# Mutating a minibinder against a Mucilaginibacter nucleotidyltransferase domain

The site on this target, a nucleotidyltransferase domain-containing protein from Mucilaginibacter, posed a mixed chemical problem. Its helices, strands and loops placed aromatic and aliphatic side chains beside charged groups and exposed backbone. Covering nonpolar surface is generally favorable, but polar groups that lose their water need new partners.

Target sequence: MDAIVADNLEEIKLLMQKHGVVKASLFGSAAKDTMTAESDVDFLVNFDSGLSIAEYGDNYFELIYALENLLQREVEIIAEKTLSNPYLIESINNSKVSLL

Starting binder, 71 residues: QEEEEEEEDDEGLTEEELRRRRRRRYRRRLYRRGKKAFLQYMKEQGASKEEQRFYMDIFFPKMAAFLKRQQ

Predicted structure:
């Protein structure tokens, strides 16, 4: 796990929970310790199914904004339920590190 | 995995132009992923086609503007 995530882990978890995330994993270069200056930070998340449609829409993007501000780099959020590509799923599962 | 931008052969670009192009590609990926996730969630919540269209028409343009402002 890259230091950018490890050093901010508690804030990341609080932001996730504040925005209705009930499960989160780090994957990609940050999880594999292969980050460069140009790497984004990749998160796989599950949102609470109790969120209203409006809350989901707001929380999805507000979480990205909050994490970009915290980590000072580009962040990608993938909702786990949208995954369908088996090669991507396998790649994520091979590298992911649980955060929540 | 799918190429969002067709043109990748931008030899001779300055560092600033390359950064701007990367930000544009990032913003488009964010928009596409967010749209997909939002559509999936609305279907899971049982939203009608009319409700889905309503939320899509309202939220995604606002999200795109929001992402541009964070720079």
């Amino acid at each position: 796990m890259d230091a950018i995530v490890a050093d901010n882990l508690e804030e990341i978890k609080l932001l996730m929970q504040k925005h209705g995330v009930v499960k989160a994993s780090l994957f990609g270069s940050a999880a594999k310790d292969t980050m460069t200056a140009e790497s984004d930070v990749d998160f796989l998340v599950n949102f609470d199914s109790g969120l209203s449609i409006a809350e989901y829409g707001d929380n999805y993007f507000e979480l990205i904004y909050a994490l970009e501000n915290l980590l000072q780099r580009e962040v990608e959020i993938i909702a786990e339920k949208t995954l369908s590509n088996p090669y991507l799923i396998e790649s994520i599962n091979n590298s992911k590190v649980s955060l929540l | 995995q799918e190429e969002e931008e067709e043109e990748e052969d931008d030899e001779g670009l300055t560092e600033e132009e390359l950064r701007r192009r990367r930000r544009r590609r990032y913003r488009r990926r964010l928009y596409r992923r967010g749209k997909k996730a939002f559509l999936q969630y609305m279907k899971e919540q049982g939203a009608s086609k009319e409700e889905q269209r309503f939320y899509m028409d309202i939220f995604f343009p606002k999200m795109a503007a929001f992402l541009k402002r964070q720079q």

All structures were computed models of the complex, and all binding outcomes were predictions drawn from them, not measurements. A script chose the mutations, and each variant was compared with its parent, the best design up to that point. The starting binder met the target through its second and third helices. Below, mutations always belong to the binder, and target residues are labeled as such.

## R29H and Y55D

The predicted binding outlook for R29H with Y55D was strongly negative. On helix 2, R29 had formed salt bridges with target D40 and E76, whereas histidine found no lasting partner. On helix 3, Y55 had rested against target I53, which aspartate only grazed. The binder also shifted its pose. Lost charge pairing plausibly contributed, though neither mutation was tested alone.

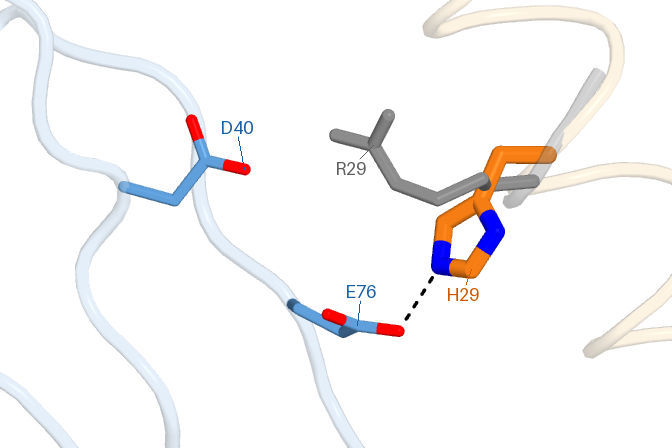
R29H near target D40 and E76, with the old side chain in gray, the new one in orange and target residues in blue. Dashes in these pictures mark polar contacts in a single prediction; the text follows the consensus of the predictions, so the two can differ.

## Y26A and E44D

The Y26A and E44D variant was predicted to bind about as strongly as the parent, which was kept. On helix 2, Y26 had lain against target E68, E74 and V75, hydrogen bonding to E68 and the V75 backbone, while E44 had paired with target K81. Both shorter replacements scarcely reached the target, suggesting that the original contacts had offered little net benefit.

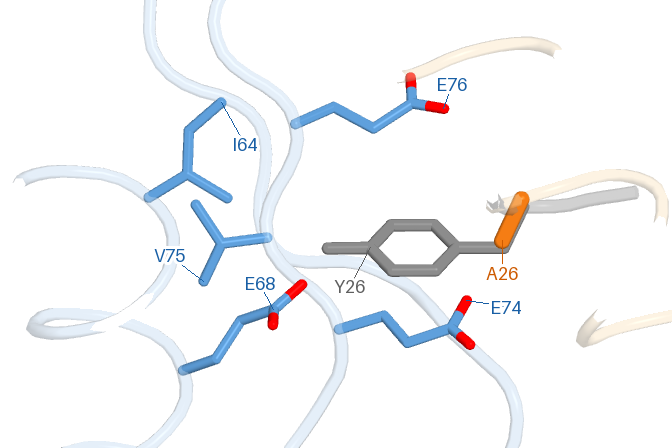
Y26A with target I64, E68, E74, V75 and E76.

## Y26R and A37G

The Y26R and A37G change helped predicted binding, and this variant became the parent. Arginine kept the hydrogen bond to the target V75 backbone and formed salt bridges with target D40, E68, E74 and E76. Farther along helix 2, G37 traded alanine's packing against target Y56 and Y60 for a backbone hydrogen bond to Y56. A positive charge probably suited the acidic cluster, and glycine may have allowed a closer approach, but their shares could not be separated.

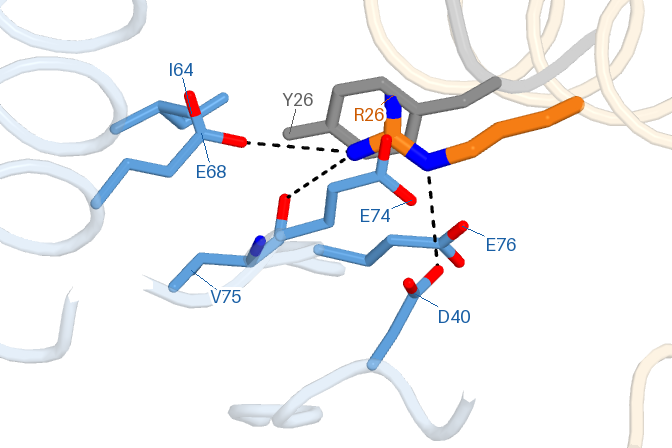
Y26R among target D40, E68, E74, V75 and E76.

## R26M and L30M

The binder with R26M and L30M was a weaker predicted hit than the parent. M26 touched target D40, E74 and V75 but could form no salt bridges. One turn away, M30 kept leucine's contact with target E76 and added target I64. Extra packing apparently failed to replace the lost charge, even with binder R23 now pairing with target E74.

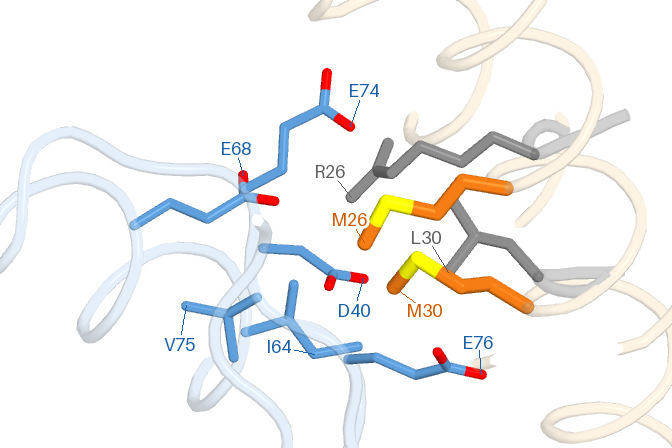
R26M and L30M with target D40, I64, E74, V75 and E76.

## E2Y and R29Y

E2Y with R29Y was evaluated for binding, and the computed call was unfavorable. On helix 1, Y2 reached target L88, where glutamate had made no stable contact. Y29 hydrogen bonded to target E76 but gave up arginine's salt bridges to target D40 and E76, and binder R33 lost its own bridge to target E76. A neutral donor seemed a poor substitute for a cation here.

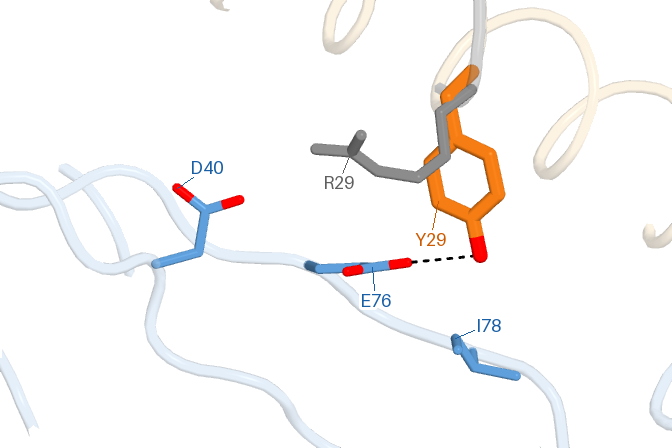
R29Y beside target D40, E76 and I78.

## Q40D and E44I

For Q40D with E44I, the modeled binding outlook was negative. On helix 2, Q40 had leaned on target K81 and T82, while aspartate reached only T82. I44 lost the salt bridge to target K81. Since that bridge had disappeared without evident cost in the E44D variant, the shortened, charged residue 40 or the branched isoleucine may have mattered more.

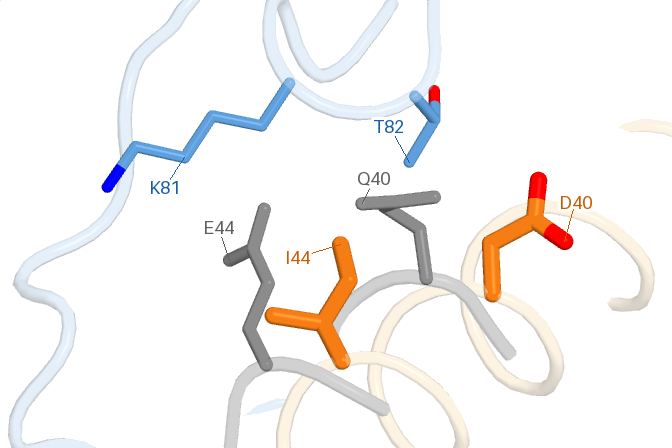
Q40D and E44I beside target K81 and T82.

## R29M and R33S

The R29M and R33S variant was expected to bind less strongly than the parent. M29 lost the salt bridges to target D40 and E76. R33, also on helix 2, had paired with target E76 and lain against target I78, whereas serine only brushed the surface. Removing both cations probably left the target's carboxylates poorly compensated.

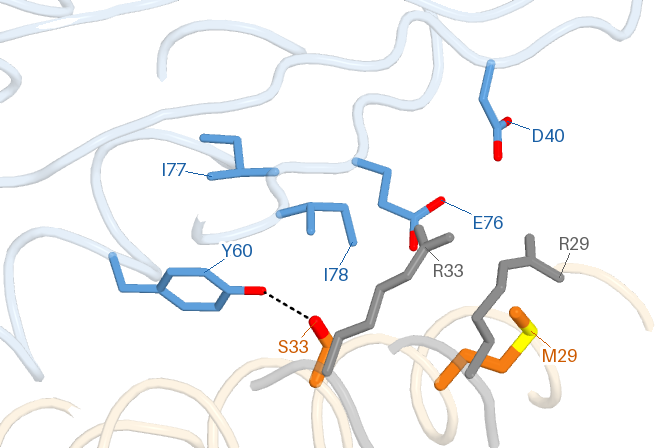
R29M and R33S with target D40, Y60, E76, I77 and I78.

## E2A and F66L

The E2A and F66L change hurt binding in the prediction. Position 2 had no persistent contact before or after. On helix 3, F66 had covered target F61, I64 and Y65, but leucine did not engage them in this model. The larger aromatic side chain may have fitted that nonpolar patch better.

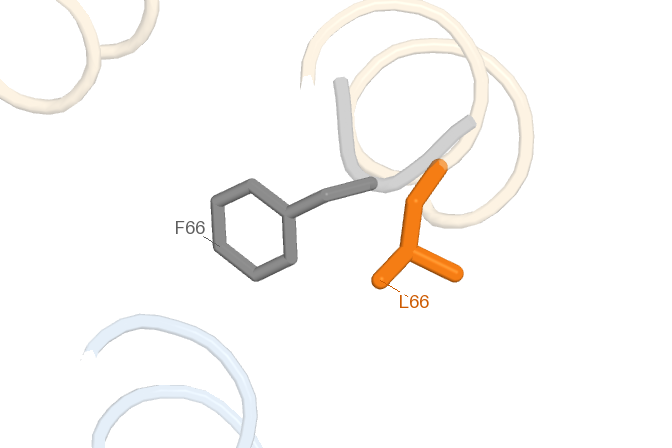
F66L, with the old binder overlaid on the new pose and no target residue near enough to draw.

## E3N and Y41L

With E3N and Y41L, the binder was a far weaker predicted hit. On helix 1, N3 lost glutamate's contact with target L88. On helix 2, Y41 had hydrogen bonded to the backbone of target D48, S49 and L51 while nestling against target S49, L51, I53 and Y56. Leucine retained only the I53 and Y56 packing. Losing the hydroxyl's hold on the loop was the likeliest explanation.

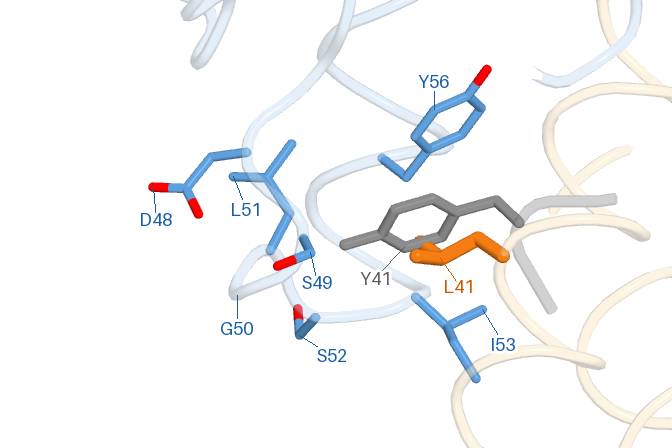
Y41L against target residues D48 through I53, and Y56.

## Q1Y and R26E

The computed call on Q1Y with R26E was unfavorable. The terminal Q1 had only grazed target D42, and tyrosine settled on nothing. E26 replaced arginine's salt bridges with a negative charge close to target E68 and E74, and the pose moved. Lost attraction and added repulsion both plausibly contributed.

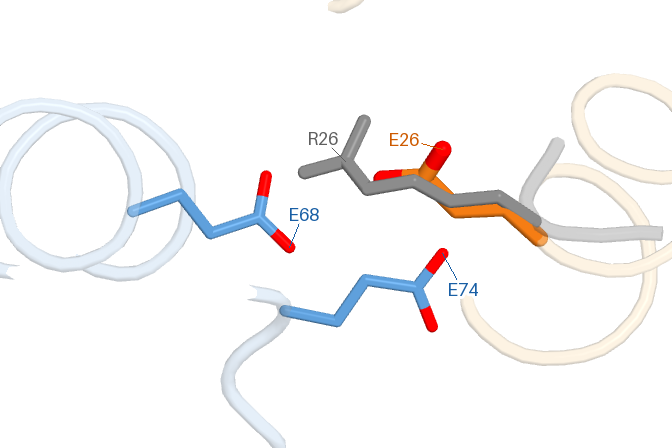
R26E near target E68 and E74, with the old binder overlaid on the new pose.

## Q1H and Y55V

The predicted outlook for Q1H with Y55V was neutral, and the parent stayed. H1 lost the faint contact with target D42, and V55 gave up tyrosine's packing against target I53. Neither contact appeared important, perhaps because other binder residues also covered target I53.

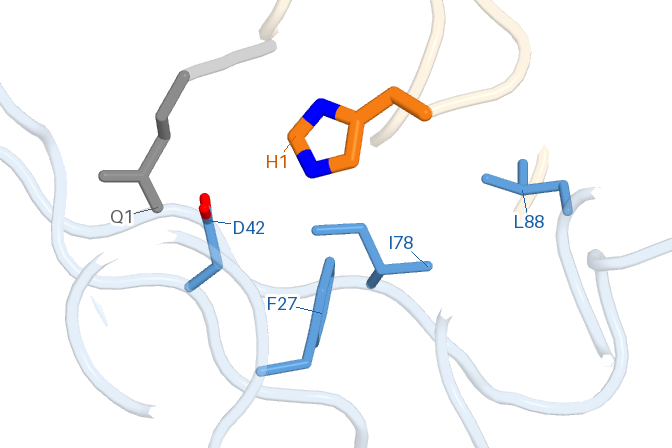
Q1H with target F27, D42, I78 and L88, the old binder overlaid on the new pose.

## E3A and M63E

The E3A and M63E variant was modeled as binding about as strongly as the parent and was not carried forward. A3 lost the contact with target L88, and E63 on helix 3 lost methionine's contact with target F61. Either these were dispensable or gains elsewhere, including binder L30 against target I64, offset them.

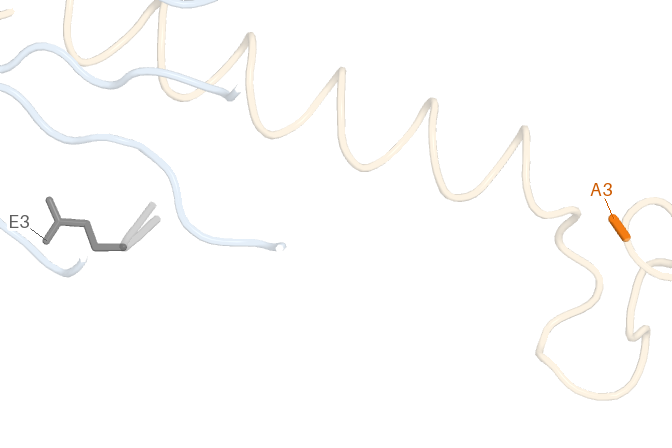
E3A, with the old binder overlaid on the new pose and no target residue within drawing range.

## E3R and R26N

The E3R and R26N change was predicted to hurt binding. R3 no longer touched target L88, a loss tolerated in the E3A variant. N26 hydrogen bonded to target E74 but lacked arginine's salt bridges and its bond to the target V75 backbone. This suggested that polarity alone could not match arginine's reach and charge.

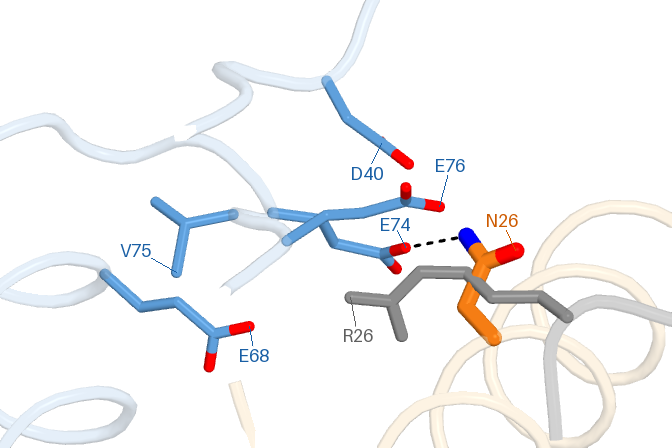
R26N among target D40, E68, E74, V75 and E76.

## Q1N and Y55E

The binder with Q1N and Y55E was a comparable predicted hit, so the parent was retained. N1 dropped the marginal contact with target D42, while E55 lay against target I53 as tyrosine had. Glutamate's methylene groups can supply some packing, and an aromatic ring again seemed unnecessary here.

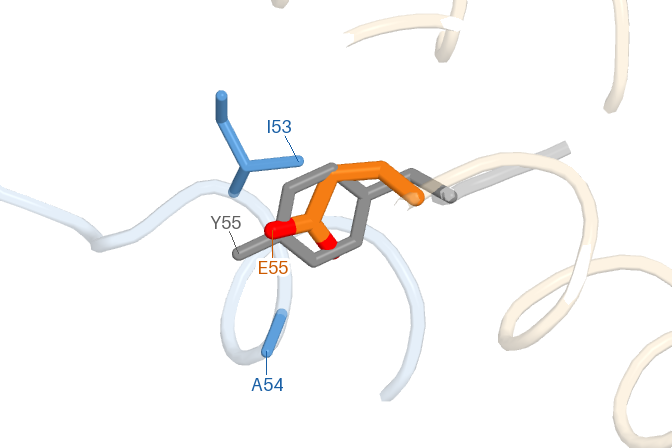
Y55E beside target I53 and A54.

## G34R and Y41H

G34R with Y41H drew a strongly unfavorable binding prediction. On helix 2, G34 had scarcely met target Y60, whereas arginine pressed against target Y60 and I64. H41 abandoned tyrosine's loop hydrogen bonds for one to target K81. The pose shifted, and binder R26 lost its links to target E68 and V75. The missing loop anchor, the added bulk at 34, or both could have displaced the helix.

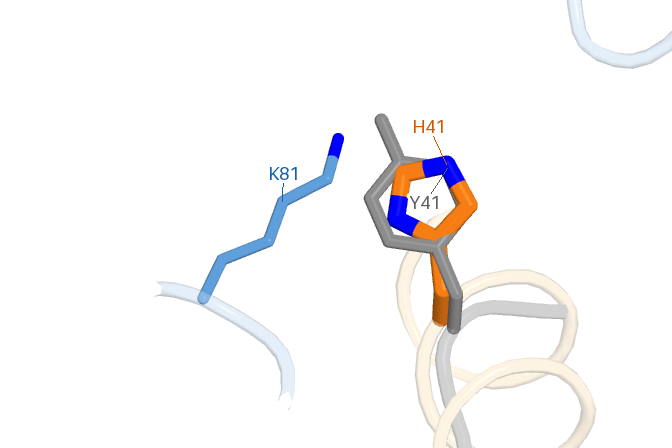
Y41H near target K81, with the old binder overlaid on the new pose.

## Q1E and Q45M

The computed outlook for Q1E with Q45M was negative. E1 lost the slight contact with target D42, as tolerated substitutions there had. On helix 2, M45 preserved glutamine's packing against target I53 but not its hydrogen bond to the target S49 backbone. That pointed to a useful role for the amide.

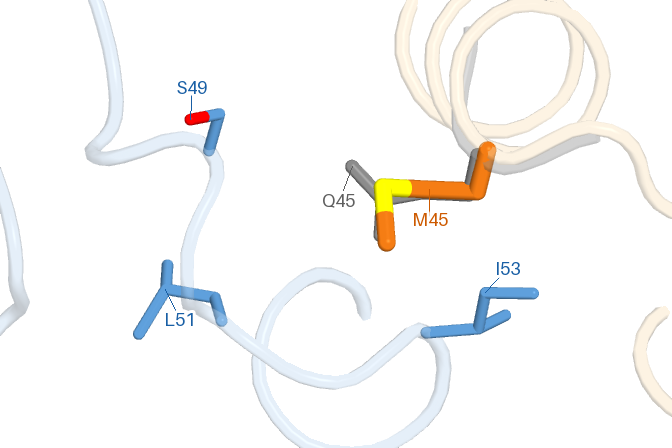
Q45M beside target S49, L51 and I53.

## Q45F and F66L

The Q45F and F66L variant was predicted to bind far less strongly than the parent. F45 touched target I53 but lost the bond to target S49, and binder G37 and Q40 lost contacts too. This time L66 retained phenylalanine's contacts with target F61, I64 and Y65. Disruption along helix 2 was a plausible cause, although the contacts did not reveal what leucine might have cost.

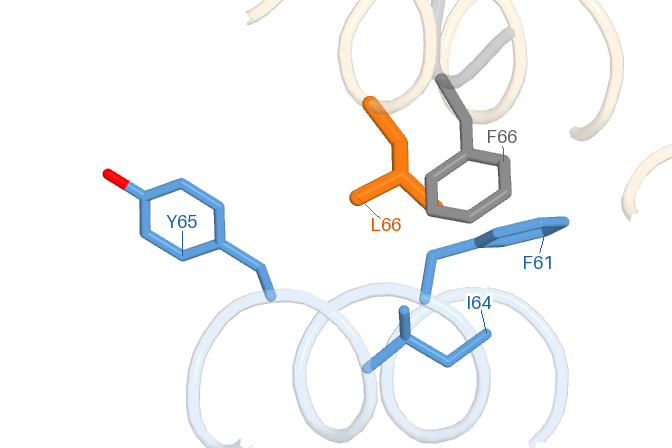
F66L against target F61, I64 and Y65.

## R22K and Y55E

The R22K and Y55E change helped predicted binding, and both mutations were kept. On helix 2, R22 had no stable partner in the parent, whereas lysine formed a salt bridge with target E38, a pairing also seen in the starting design. E55 maintained the packing against target I53, and binder F59 gained target G57. The earlier neutral result with Y55E hinted that lysine was responsible, but R22K was never tested alone.

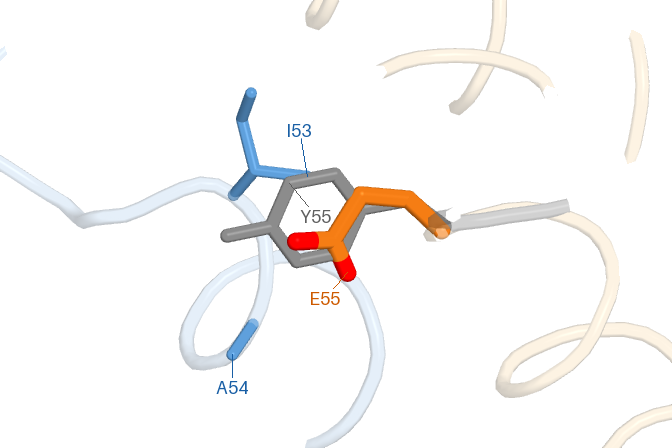
Y55E with target I53 and A54.

## The resulting design

The best design carried R22K, Y26R, A37G and Y55E. Its predicted binding was far better than that of the start, and its interface was modeled with confidence.

Final sequence: QEEEEEEEDDEGLTEEELRRRKRRRRRRRLYRRGKKGFLQYMKEQGASKEEQRFEMDIFFPKMAAFLKRQQ

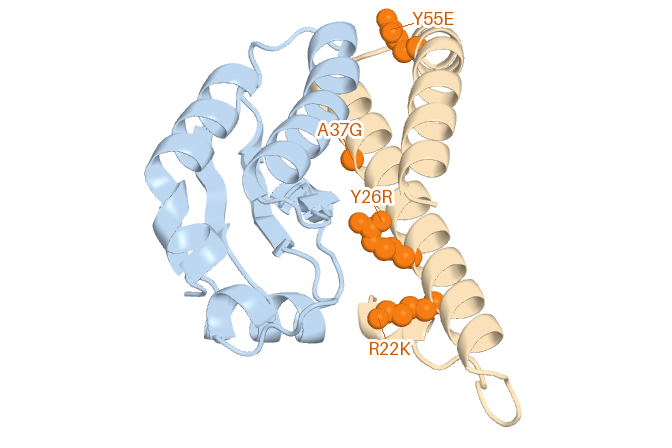
The whole final complex, with the target in pale blue, the binder in pale orange and side chains that differ from the start as orange spheres.

## What the predictions favored

The predictions favored long, positive side chains along helix 2. R26, R29 and R33 faced the cluster of target D40, E74 and E76, and K22 paired with target E38. Every variant that replaced arginine at 26, 29 or 33 with a neutral or acidic residue fared worse. Because mutations came in pairs, assignments to single positions remained inferences.

Farther along that helix, the models favored side chains that both packed and hydrogen bonded to the target's loop backbone: tyrosine at 41 and glutamine at 45. Both variants lacking Y41 fell sharply, and both with a nonpolar residue at 45 declined. The best design also had glycines at 34 and 37, kept Q40, and set the aromatic F66 against target F61, I64 and Y65.

Positions 1, 3, 55 and 63 each tolerated some substitution. The changes to avoid, by these predictions, were removing or reversing positive charge opposite the acidic cluster, giving up the loop hydrogen bonds, and probably shrinking F66.